# Exploring nanobody substitutions against a DUF2969 protein

The target is a DUF2969 domain-containing protein from Enterococcaceae.

Target sequence: MKKNKPVEVEIKEVNGHDELLIGKKVIGKVAKTADEKFQVETTDGILGVFKSQDDAYEEVLKHWNLNN

Starting nanobody, numbered sequentially rather than by an antibody scheme: QVQLQESGGGLVQAGGSLRLSCAASGRTVYFPAMGWFRQAPGKEREFVATIRRSGGSTYYTDSVKGRFTISRDNAKNTVYLQMNSLKPDDTAVYYCAADLDLDGDLISEEDADYWGQGTQVTVSS

Computed backbone of the complex, before any changes:
């Protein structure tokens, strides 16, 4: 059985958005919407809109874990 | 390159209050959980409190419930421990800890991926 090892995920602010990275690879983006929510985007497209920034970050991480 | 740094420790009379802070410096790394452990003289390091980043769930060891409050400022990557109604038995070195595991709650020492250097809290009679 493959175990998930903890990896550092870095958050960088770029032009008013947040990019989440593992190393040099951007694994997702979190952007604030006009109604003060947080849109999550990955290479699979827009995954959803969340009320909390931290929930948006976690959705990027959950998506990465399921696909890697 | 990420370092955890505690502050706010000191000497206080029983019944008093202290507020500990712990800032993660360096690159802005996502920590699913941050928390506090403590080690009294001659004892093993023990869990005190933990807080998750997403949802904000908290857990406390029984001996501090109702007296200690953990909180975090995610924009500053900082965790706090408000300690009220301090007792001599609370005397210890308090350590900040952080966990990279998305599913972890940071309740045991083996869950921690990063440790601070510790800050002394001494509660006198």
């Amino acid at each position: 059985m493959k175990k998930n090892k903890p990896v550092e995920v870095e958050i960088k602010e770029v032009n008013g958005h947040d990019e989440l990275l593992i190393g040099k690879k951007v694994i997702g983006k979190v952007a604030k919407t006009a109604d003060e929510k947080f849109q999550v985007e990955t290479t699979d497209g827009i995954l959803g809109v969340f009320k909390s920034q931290d929930d948006a970050y976690e959705e990027v991480l959950k998506h990465w874990n399921l696909n890697n | 390159q990420v370092q955890l740094q505690e502050s706010g420790g000191g000497l206080v009379q029983a019944g008093g209050s202290l507020r500990l802070s712990c800032a993660a410096s360096g690159r802005t790394v996502y920590f699913p959980a941050m928390g506090w452990f403590r080690q009294a003289p001659g004892k093993e390091r023990e869990f005190v409190a933990t807080i998750r980043r997403s949802g904000g769930s908290t857990y406390y060891t029984d001996s501090v419930k109702g007296r200690f409050t953990i909180s975090r400022d995610n924009a500053k990557n900082t965790v706090y421990l408000q300690m009220n109604s301090l007792k001599p038995d609370d005397t210890a070195v308090y350590y900040c800890a952080a966990d990279l595991d998305l599913d972890g709650d940071l309740i045991s020492e083996e869950d921690a991926d990063y440790w601070g250097q510790g800050t002394q809290v001494t509660v006198s009679s």

All the structures and binding outcomes that follow are computed predictions, not measurements.

## Y114R

The first candidate puts arginine in place of the binder's CDR3 Tyr114, which hydrogen-bonds to target Glu8. Would you predict that it binds less or more avidly than the starting design?

About equally avidly, by the prediction. Arg114 forms a salt bridge with Glu8, and binder Asp99, Asp101 and Asp111 pick up contacts with target Lys3. One polar link to Glu8 may simply be worth about as much as the other. Only improvements are carried forward, so the starting design remains the incumbent, the best so far.

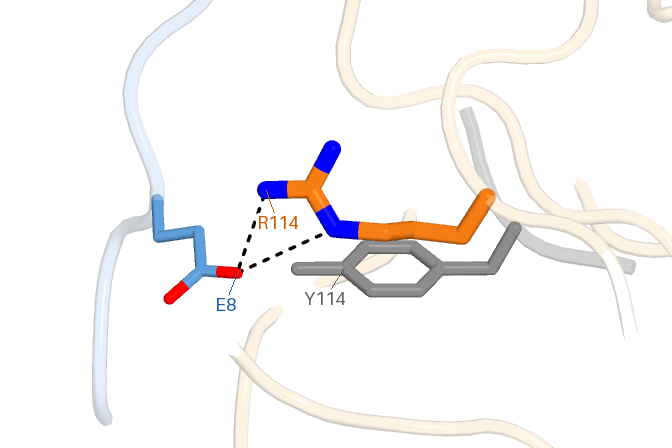
Y114R beside target Glu8, with the old side chain in gray, the new one in orange and the target's residues in blue. In every panel, a dashed line is a polar contact in that particular model; some don't hold up in repeat predictions, and the text doesn't count them.

## R27K

In CDR1, binder Arg27 makes salt bridges with target Glu8 and Glu10 and rests against the latter. How would you describe the impact of a lysine here?

Positive, most likely, and R27K enters the incumbent. Lys27 keeps the Glu8 salt bridge and still lies against Glu10, though without pairing with its charge. These contacts alone do not explain the gain.

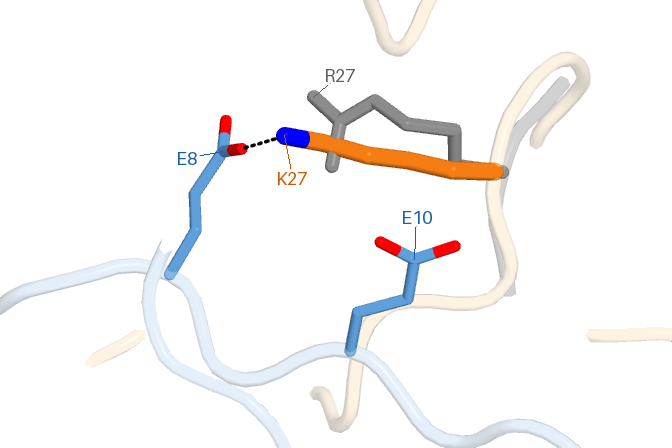
R27K with target Glu8 and Glu10.

## D101S

Binder Asp101, in CDR3, only grazes target Lys2 and Pro6. Briefly, what does a serine here do to binding?

It improves predicted binding, and D101S is kept. Ser101 hydrogen-bonds to the backbone of target Asn4, while binder Leu100 gains contact with target Val7 and binder Asp103 with target Lys3. Target Glu58 loses touch with binder Tyr30 and hydrogen-bonds to binder Ser54 instead. A small, neutral side chain may let CDR3 settle closer to the target's N-terminal segment.

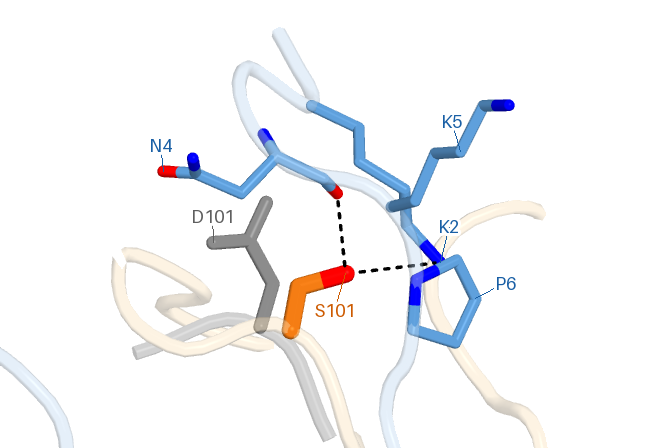
D101S among target Lys2, Asn4, Lys5 and Pro6.

## T28I+R53Q+L100D+D113H

Binder Thr28 pairs its backbone with that of target Ile11, and binder Arg53 lies against target Tyr57 and Asp54, forming a salt bridge with the latter. In CDR3, Leu100 covers target Pro6, Val7 and Glu8, and Asp113 touches Pro6. What is the expected outcome of T28I+R53Q+L100D+D113H?

Probably greatly diminished binding. The candidate cannot be placed reliably on the target. Removing a positive charge beside an acid and charging a hydrophobic contact could both hurt, but no single substitution can be blamed.

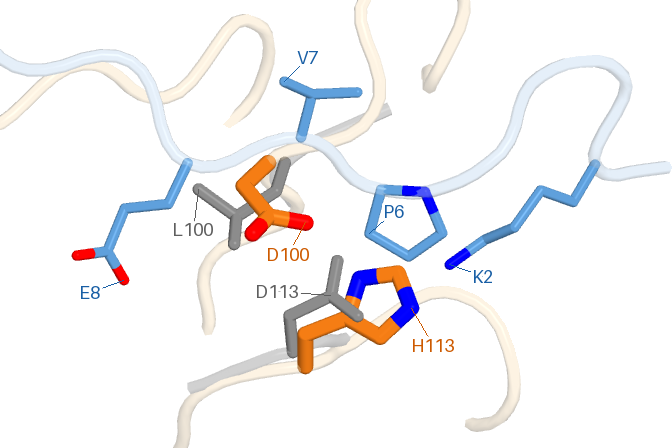
L100D and D113H, overlaid on the incumbent's pose, near target Lys2, Pro6, Val7 and Glu8.

## S108R

Binder Ser108, in CDR3, has no lasting contact with the target. Would you expect an arginine here to help engagement?

No, it is predicted to hinder engagement. Arg108 merely brushes target Met1, and target Glu58 switches back from binder Ser54 to Tyr30. Binder Leu100 loses target Val7, and binder Ser101 loses its bond to target Asn4, suggesting that the long, charged side chain shifts the loop.

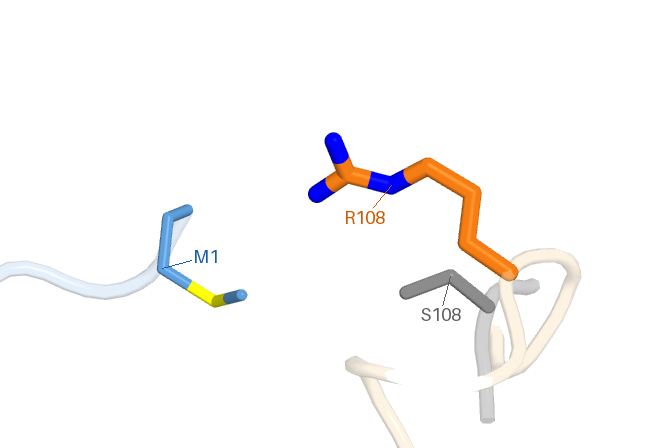
S108R near target Met1.

## R53F

Binder Arg53, in CDR2, leans on target Asp54 and Tyr57 and pairs with the aspartate's charge. With phenylalanine there, would the candidate bind less or more avidly than the incumbent?

Less avidly, the prediction says. Phe53 still touches Asp54, but the salt bridge and the Tyr57 contact disappear, as does the hydrogen bond from binder Asn74 to Asp54. The ring apparently cannot make up for those losses in this setting.

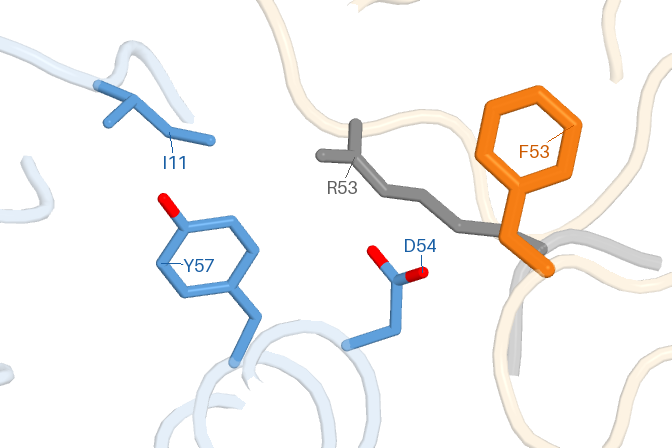
R53F with target Ile11, Asp54 and Tyr57.

## P32A

Binder Pro32 sits in CDR1 without consistently touching the target. What impact would alanine have on binding?

A negative one, most likely. Ala32 makes no steady contact either. Binder Ser54 gains contact with target Asp54, but binder Leu100, Ser101 and Asp103 lose their respective contacts with target Val7, Asn4 and Lys3. Proline's rigidity may help position the loops indirectly.

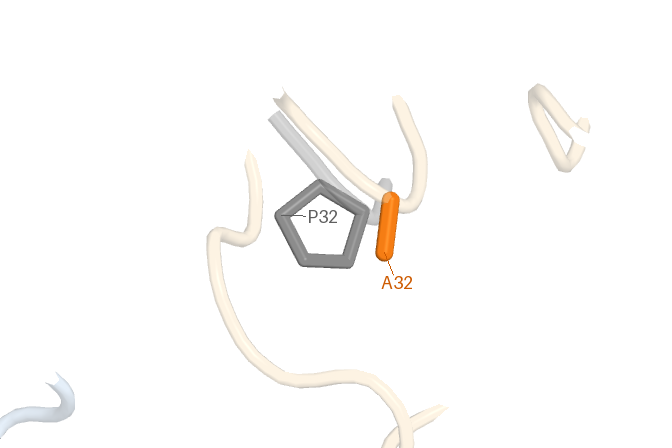
P32A, with no target residue near enough to be drawn.

## D111Q

Binder Asp111, in CDR3, also lacks a regular partner on the target. What does glutamine here do to predicted binding?

Impairs it. Gln111 gains a backbone hydrogen bond with target Lys2, while binder Asp103 loses its bond to the backbone of target Asn4. The trade seems unfavorable, and giving up negative charge near a lysine-rich stretch may add to the cost.

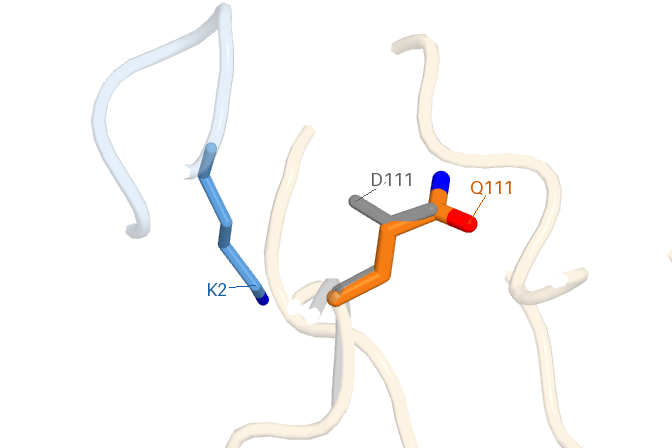
D111Q beside target Lys2.

## D113L

Binder Asp113 rests against target Pro6 near the end of CDR3. What binding outcome do you expect from leucine?

Much weaker binding is predicted. Leu113 still rests against Pro6, and nothing else is gained or lost, so the contacts leave the drop unexplained. Perhaps the aspartate supports the loop's shape or complements the target's nearby lysines.

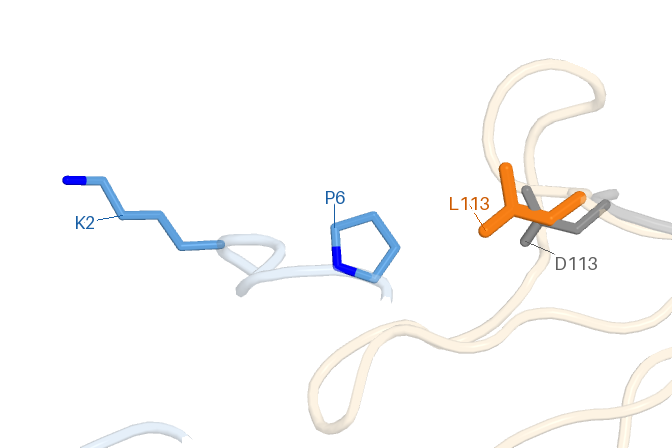
D113L with target Lys2 and Pro6.

## Y30H+E110Y+D111S+D113N

Binder Tyr30, in CDR1, pairs its backbone with target Val9 and nestles among target Ile11, Tyr57 and Leu61. In CDR3, Glu110 and Asp111 have no stable target contacts, while Asp113 touches target Pro6. Should Y30H+E110Y+D111S+D113N help the binder engage?

No, it is expected to hinder engagement severely. No dependable bound arrangement emerges. The candidate both shrinks a well-packed ring and strips acidic groups from CDR3, and their effects cannot be separated here.

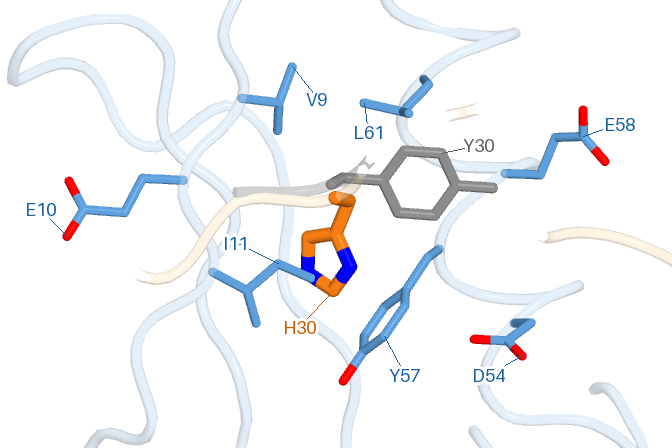
Y30H, overlaid on the incumbent's pose, among target residues including Val9, Ile11, Tyr57 and Leu61.

## Y30N

Now binder Tyr30 alone, with its backbone bond to target Val9 and its contacts with target Ile11, Tyr57 and Leu61, becomes asparagine. Would this candidate bind less or more avidly than the incumbent?

Far less avidly, as computed, and its position on the target is uncertain. Asparagine can offer the same backbone bond, so the likely loss is the large ring that spans the hydrophobic surface between the target's strand and helix.

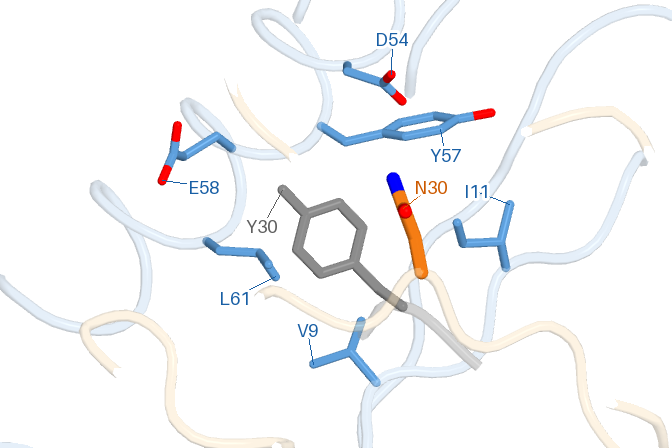
Y30N, overlaid on the incumbent's pose, with target Val9, Ile11, Asp54, Tyr57, Glu58 and Leu61.

## D103Y

Binder Asp103, in CDR3, touches target Lys3 and Asn4 and hydrogen-bonds to the Asn4 backbone. How would you judge the impact of tyrosine here?

Negative, according to the prediction. Tyr103 touches Asn4 and reaches target Lys62, but gives up Lys3 and the backbone bond. A compact hydrogen-bond acceptor seems more useful here than extra bulk.

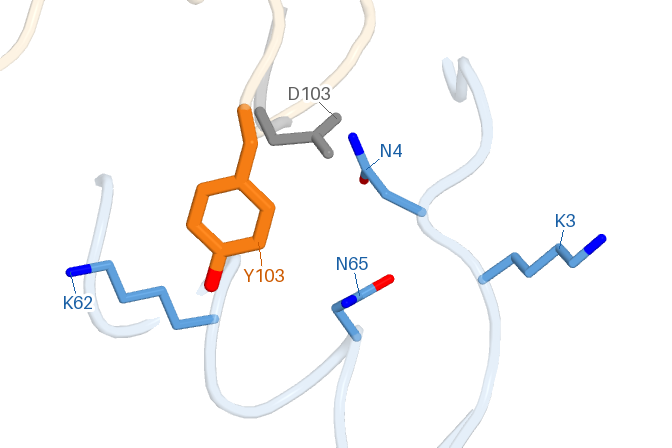
D103Y among target Lys3, Asn4, Lys62 and Asn65.

## Y114E

Binder Tyr114, hydrogen-bonded to target Glu8, is this time replaced by glutamate. In short, what happens to binding?

It is predicted to suffer greatly, and no convincing complex forms in the model. Repulsion from Glu8 is a plausible cause. Arginine is tolerated at this position, so the negative charge looks more harmful than the loss of the ring.

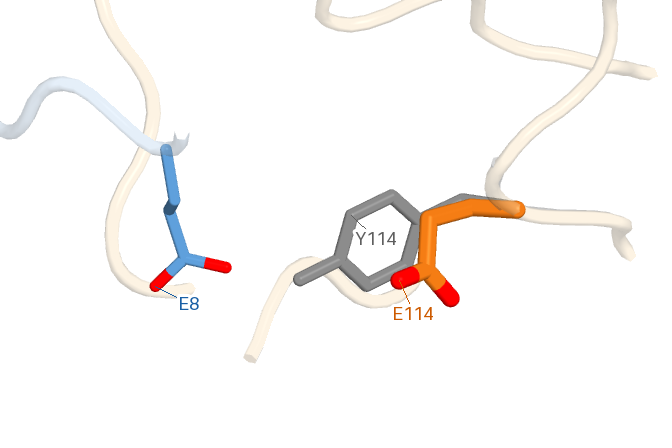
Y114E, overlaid on the incumbent's pose, beside target Glu8.

## D103S

Serine now replaces binder Asp103, which contacts target Lys3 and bonds to the backbone of target Asn4. What is the expected binding outcome?

Probably diminished binding. Ser103 makes its own hydrogen bond to Asn4, but binder Ser101 loses its bond to that residue's backbone, and binder Leu100 leaves target Val7. With both tyrosine and serine falling short, the carboxylate itself may help hold this loop against the target.

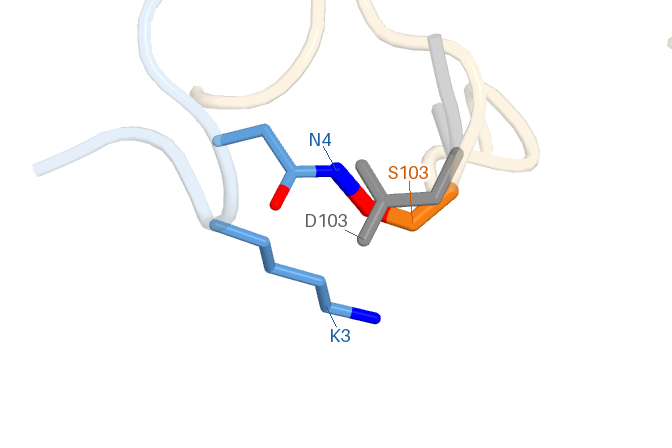
D103S with target Lys3 and Asn4.

## V29A

Binder Val29, in CDR1, sits against target Glu8. Would you expect alanine to help this binder engage the target?

No, predicted engagement falls sharply, and the candidate has no trustworthy placement. Valine's extra carbons may provide packing that steadies its neighbors, Thr28 and Tyr30, as their backbones pair with the target.

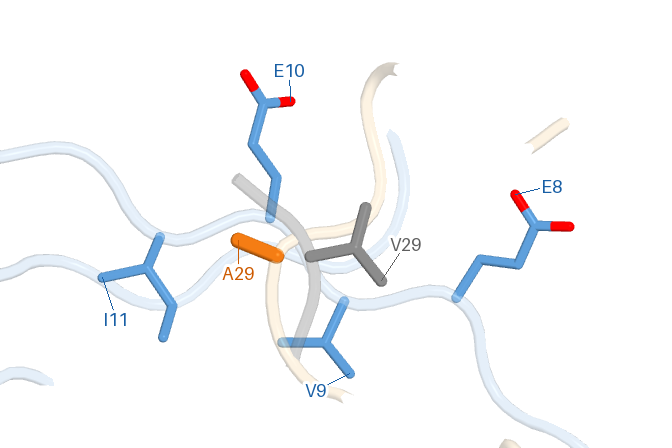
V29A alongside target Glu8, Val9, Glu10 and Ile11.

## V29W+P32A+R53F+S108R

Binder Val29 touches target Glu8, and binder Arg53 meets target Tyr57 and makes a salt bridge with target Asp54. Binder Pro32 and Ser108 have no persistent target contacts. Would V29W+P32A+R53F+S108R bind less or more avidly than the incumbent?

More avidly, by the prediction, and all four substitutions are carried forward. Trp29 stretches across target Glu8, Val9 and Glu10, Phe53 touches Asp54, and Ala32 and Arg108 find no steady partner. Binder Val2 gains packing and a backbone hydrogen bond with Glu8, binder Lys27 moves its salt bridge from Glu8 to Glu10, and binder Ser54 lets go of target Glu58.

P32A, R53F and S108R each lower predicted binding alone, which makes tryptophan's broader packing a tempting explanation. However, V29W is not tested by itself, so the credit belongs to the combination.

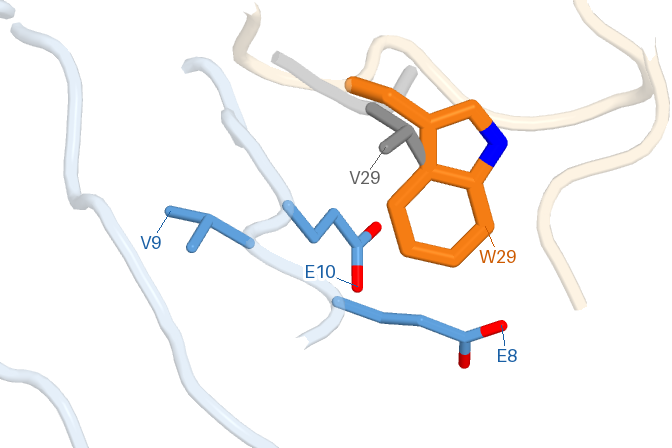
V29W against target Glu8, Val9 and Glu10.

## Y30T+F53K+S54Y+Y114L

Binder Tyr30 now contacts target Val9, Ile11, Tyr57, Glu58 and Leu61. In CDR2, Phe53 and Ser54 touch target Asp54, and Ser54 hydrogen-bonds to target Asp55. Binder Tyr114 lies on target Pro6 and bonds to the backbone of target Val7. How would you describe the impact of Y30T+F53K+S54Y+Y114L?

Strongly negative, most likely, with no well-defined complex predicted. Losing the Tyr30 ring echoes Y30N, although crowding at binder position 54 or the other substitutions could also contribute.

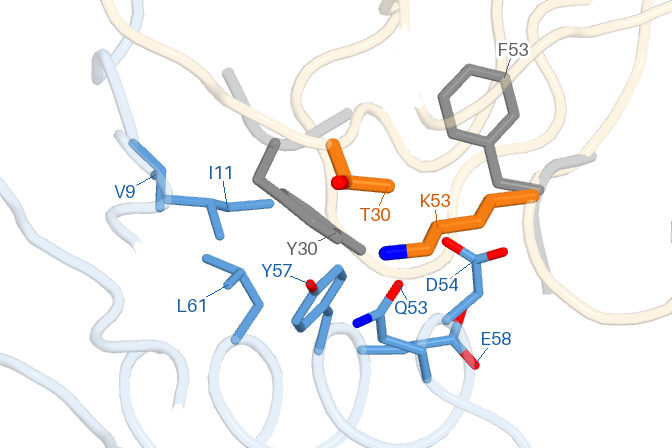
Y30T and F53K, overlaid on the incumbent's pose, near target residues including Ile11, Asp54, Tyr57 and Leu61.

## K27R+F53R+I107L+E109P

Binder Lys27 forms a salt bridge with target Glu10, and binder Phe53 touches target Asp54. In CDR3, Ile107 and Glu109 make no sustained target contact. Briefly, what does K27R+F53R+I107L+E109P do to binding?

It greatly impairs predicted binding. Arg27 keeps the Glu10 bridge, and Arg53 recovers the Asp54 bridge and contact with target Tyr57. Binder Ser54, Asn74 and Leu100 regain target Glu58, Asp54 and Glu8, respectively. Yet binder Tyr30 loses Glu58, and binder Tyr114 loses target Pro6 and Val7. Proline might distort CDR3, and K27R reverses an earlier gain, but neither is isolated here. Restored polar contacts do not guarantee a better design.

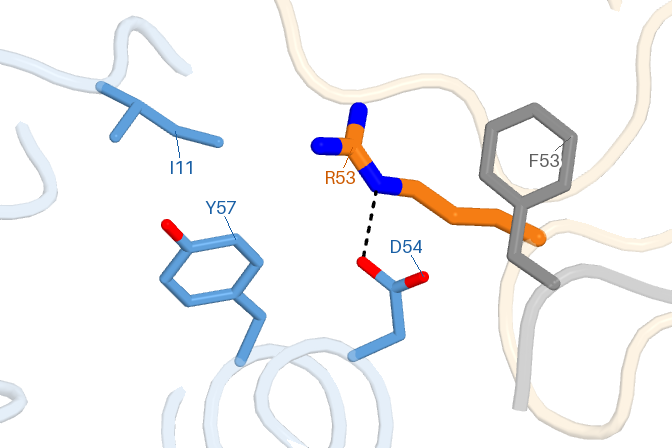
F53R with target Ile11, Asp54 and Tyr57.

## R27K+V29W+P32A+R53F+D101S+S108R

The best design carries these six substitutions. It is predicted to bind far better than the starting nanobody, through a confidently modelled interface.

Final sequence: QVQLQESGGGLVQAGGSLRLSCAASGKTWYFAAMGWFRQAPGKEREFVATIRFSGGSTYYTDSVKGRFTISRDNAKNTVYLQMNSLKPDDTAVYYCAADLSLDGDLIREEDADYWGQGTQVTVSS

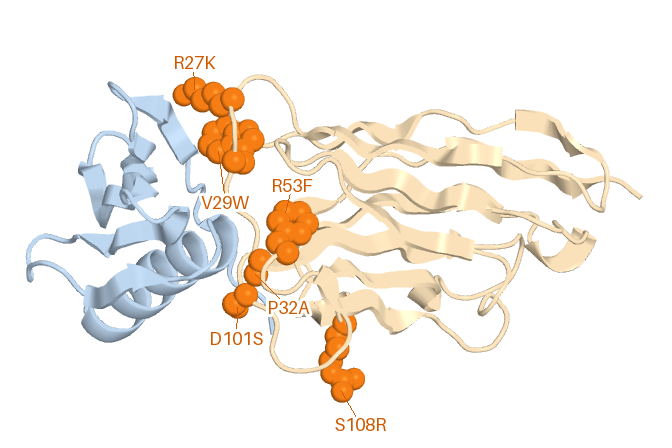
The final complex, with the target in pale blue, the binder in pale orange and the side chains that differ from the start as orange spheres.

The predictions favor a binder whose CDR1 runs along target residues 8 to 11, with Thr28 and Tyr30 pairing backbone to backbone with target Ile11 and Val9. They favor tyrosine at binder position 30, reaching Tyr57 and Leu61 on the target's helix, and a substantial hydrophobic side chain at 29, which is tryptophan in the best combination. At 27, lysine is preferred over arginine beside the target's glutamates.

Against the acidic face of the helix, binder Ser54 hydrogen-bonds to target Asp55, and framework Arg72 makes a salt bridge with target Asp54. Binder position 53 needs judging in context: arginine beats phenylalanine in a direct comparison, yet the best design has phenylalanine.

In CDR3, Leu100, Asp113 and Tyr114 cover target Pro6 and Val7, and the predictions favor serine at 101 and aspartate at 103, 111 and 113. They argue against shrinking binder residues 29 or 30, placing an acid at 114, or trading those CDR3 aspartates away, even where their direct contacts look modest.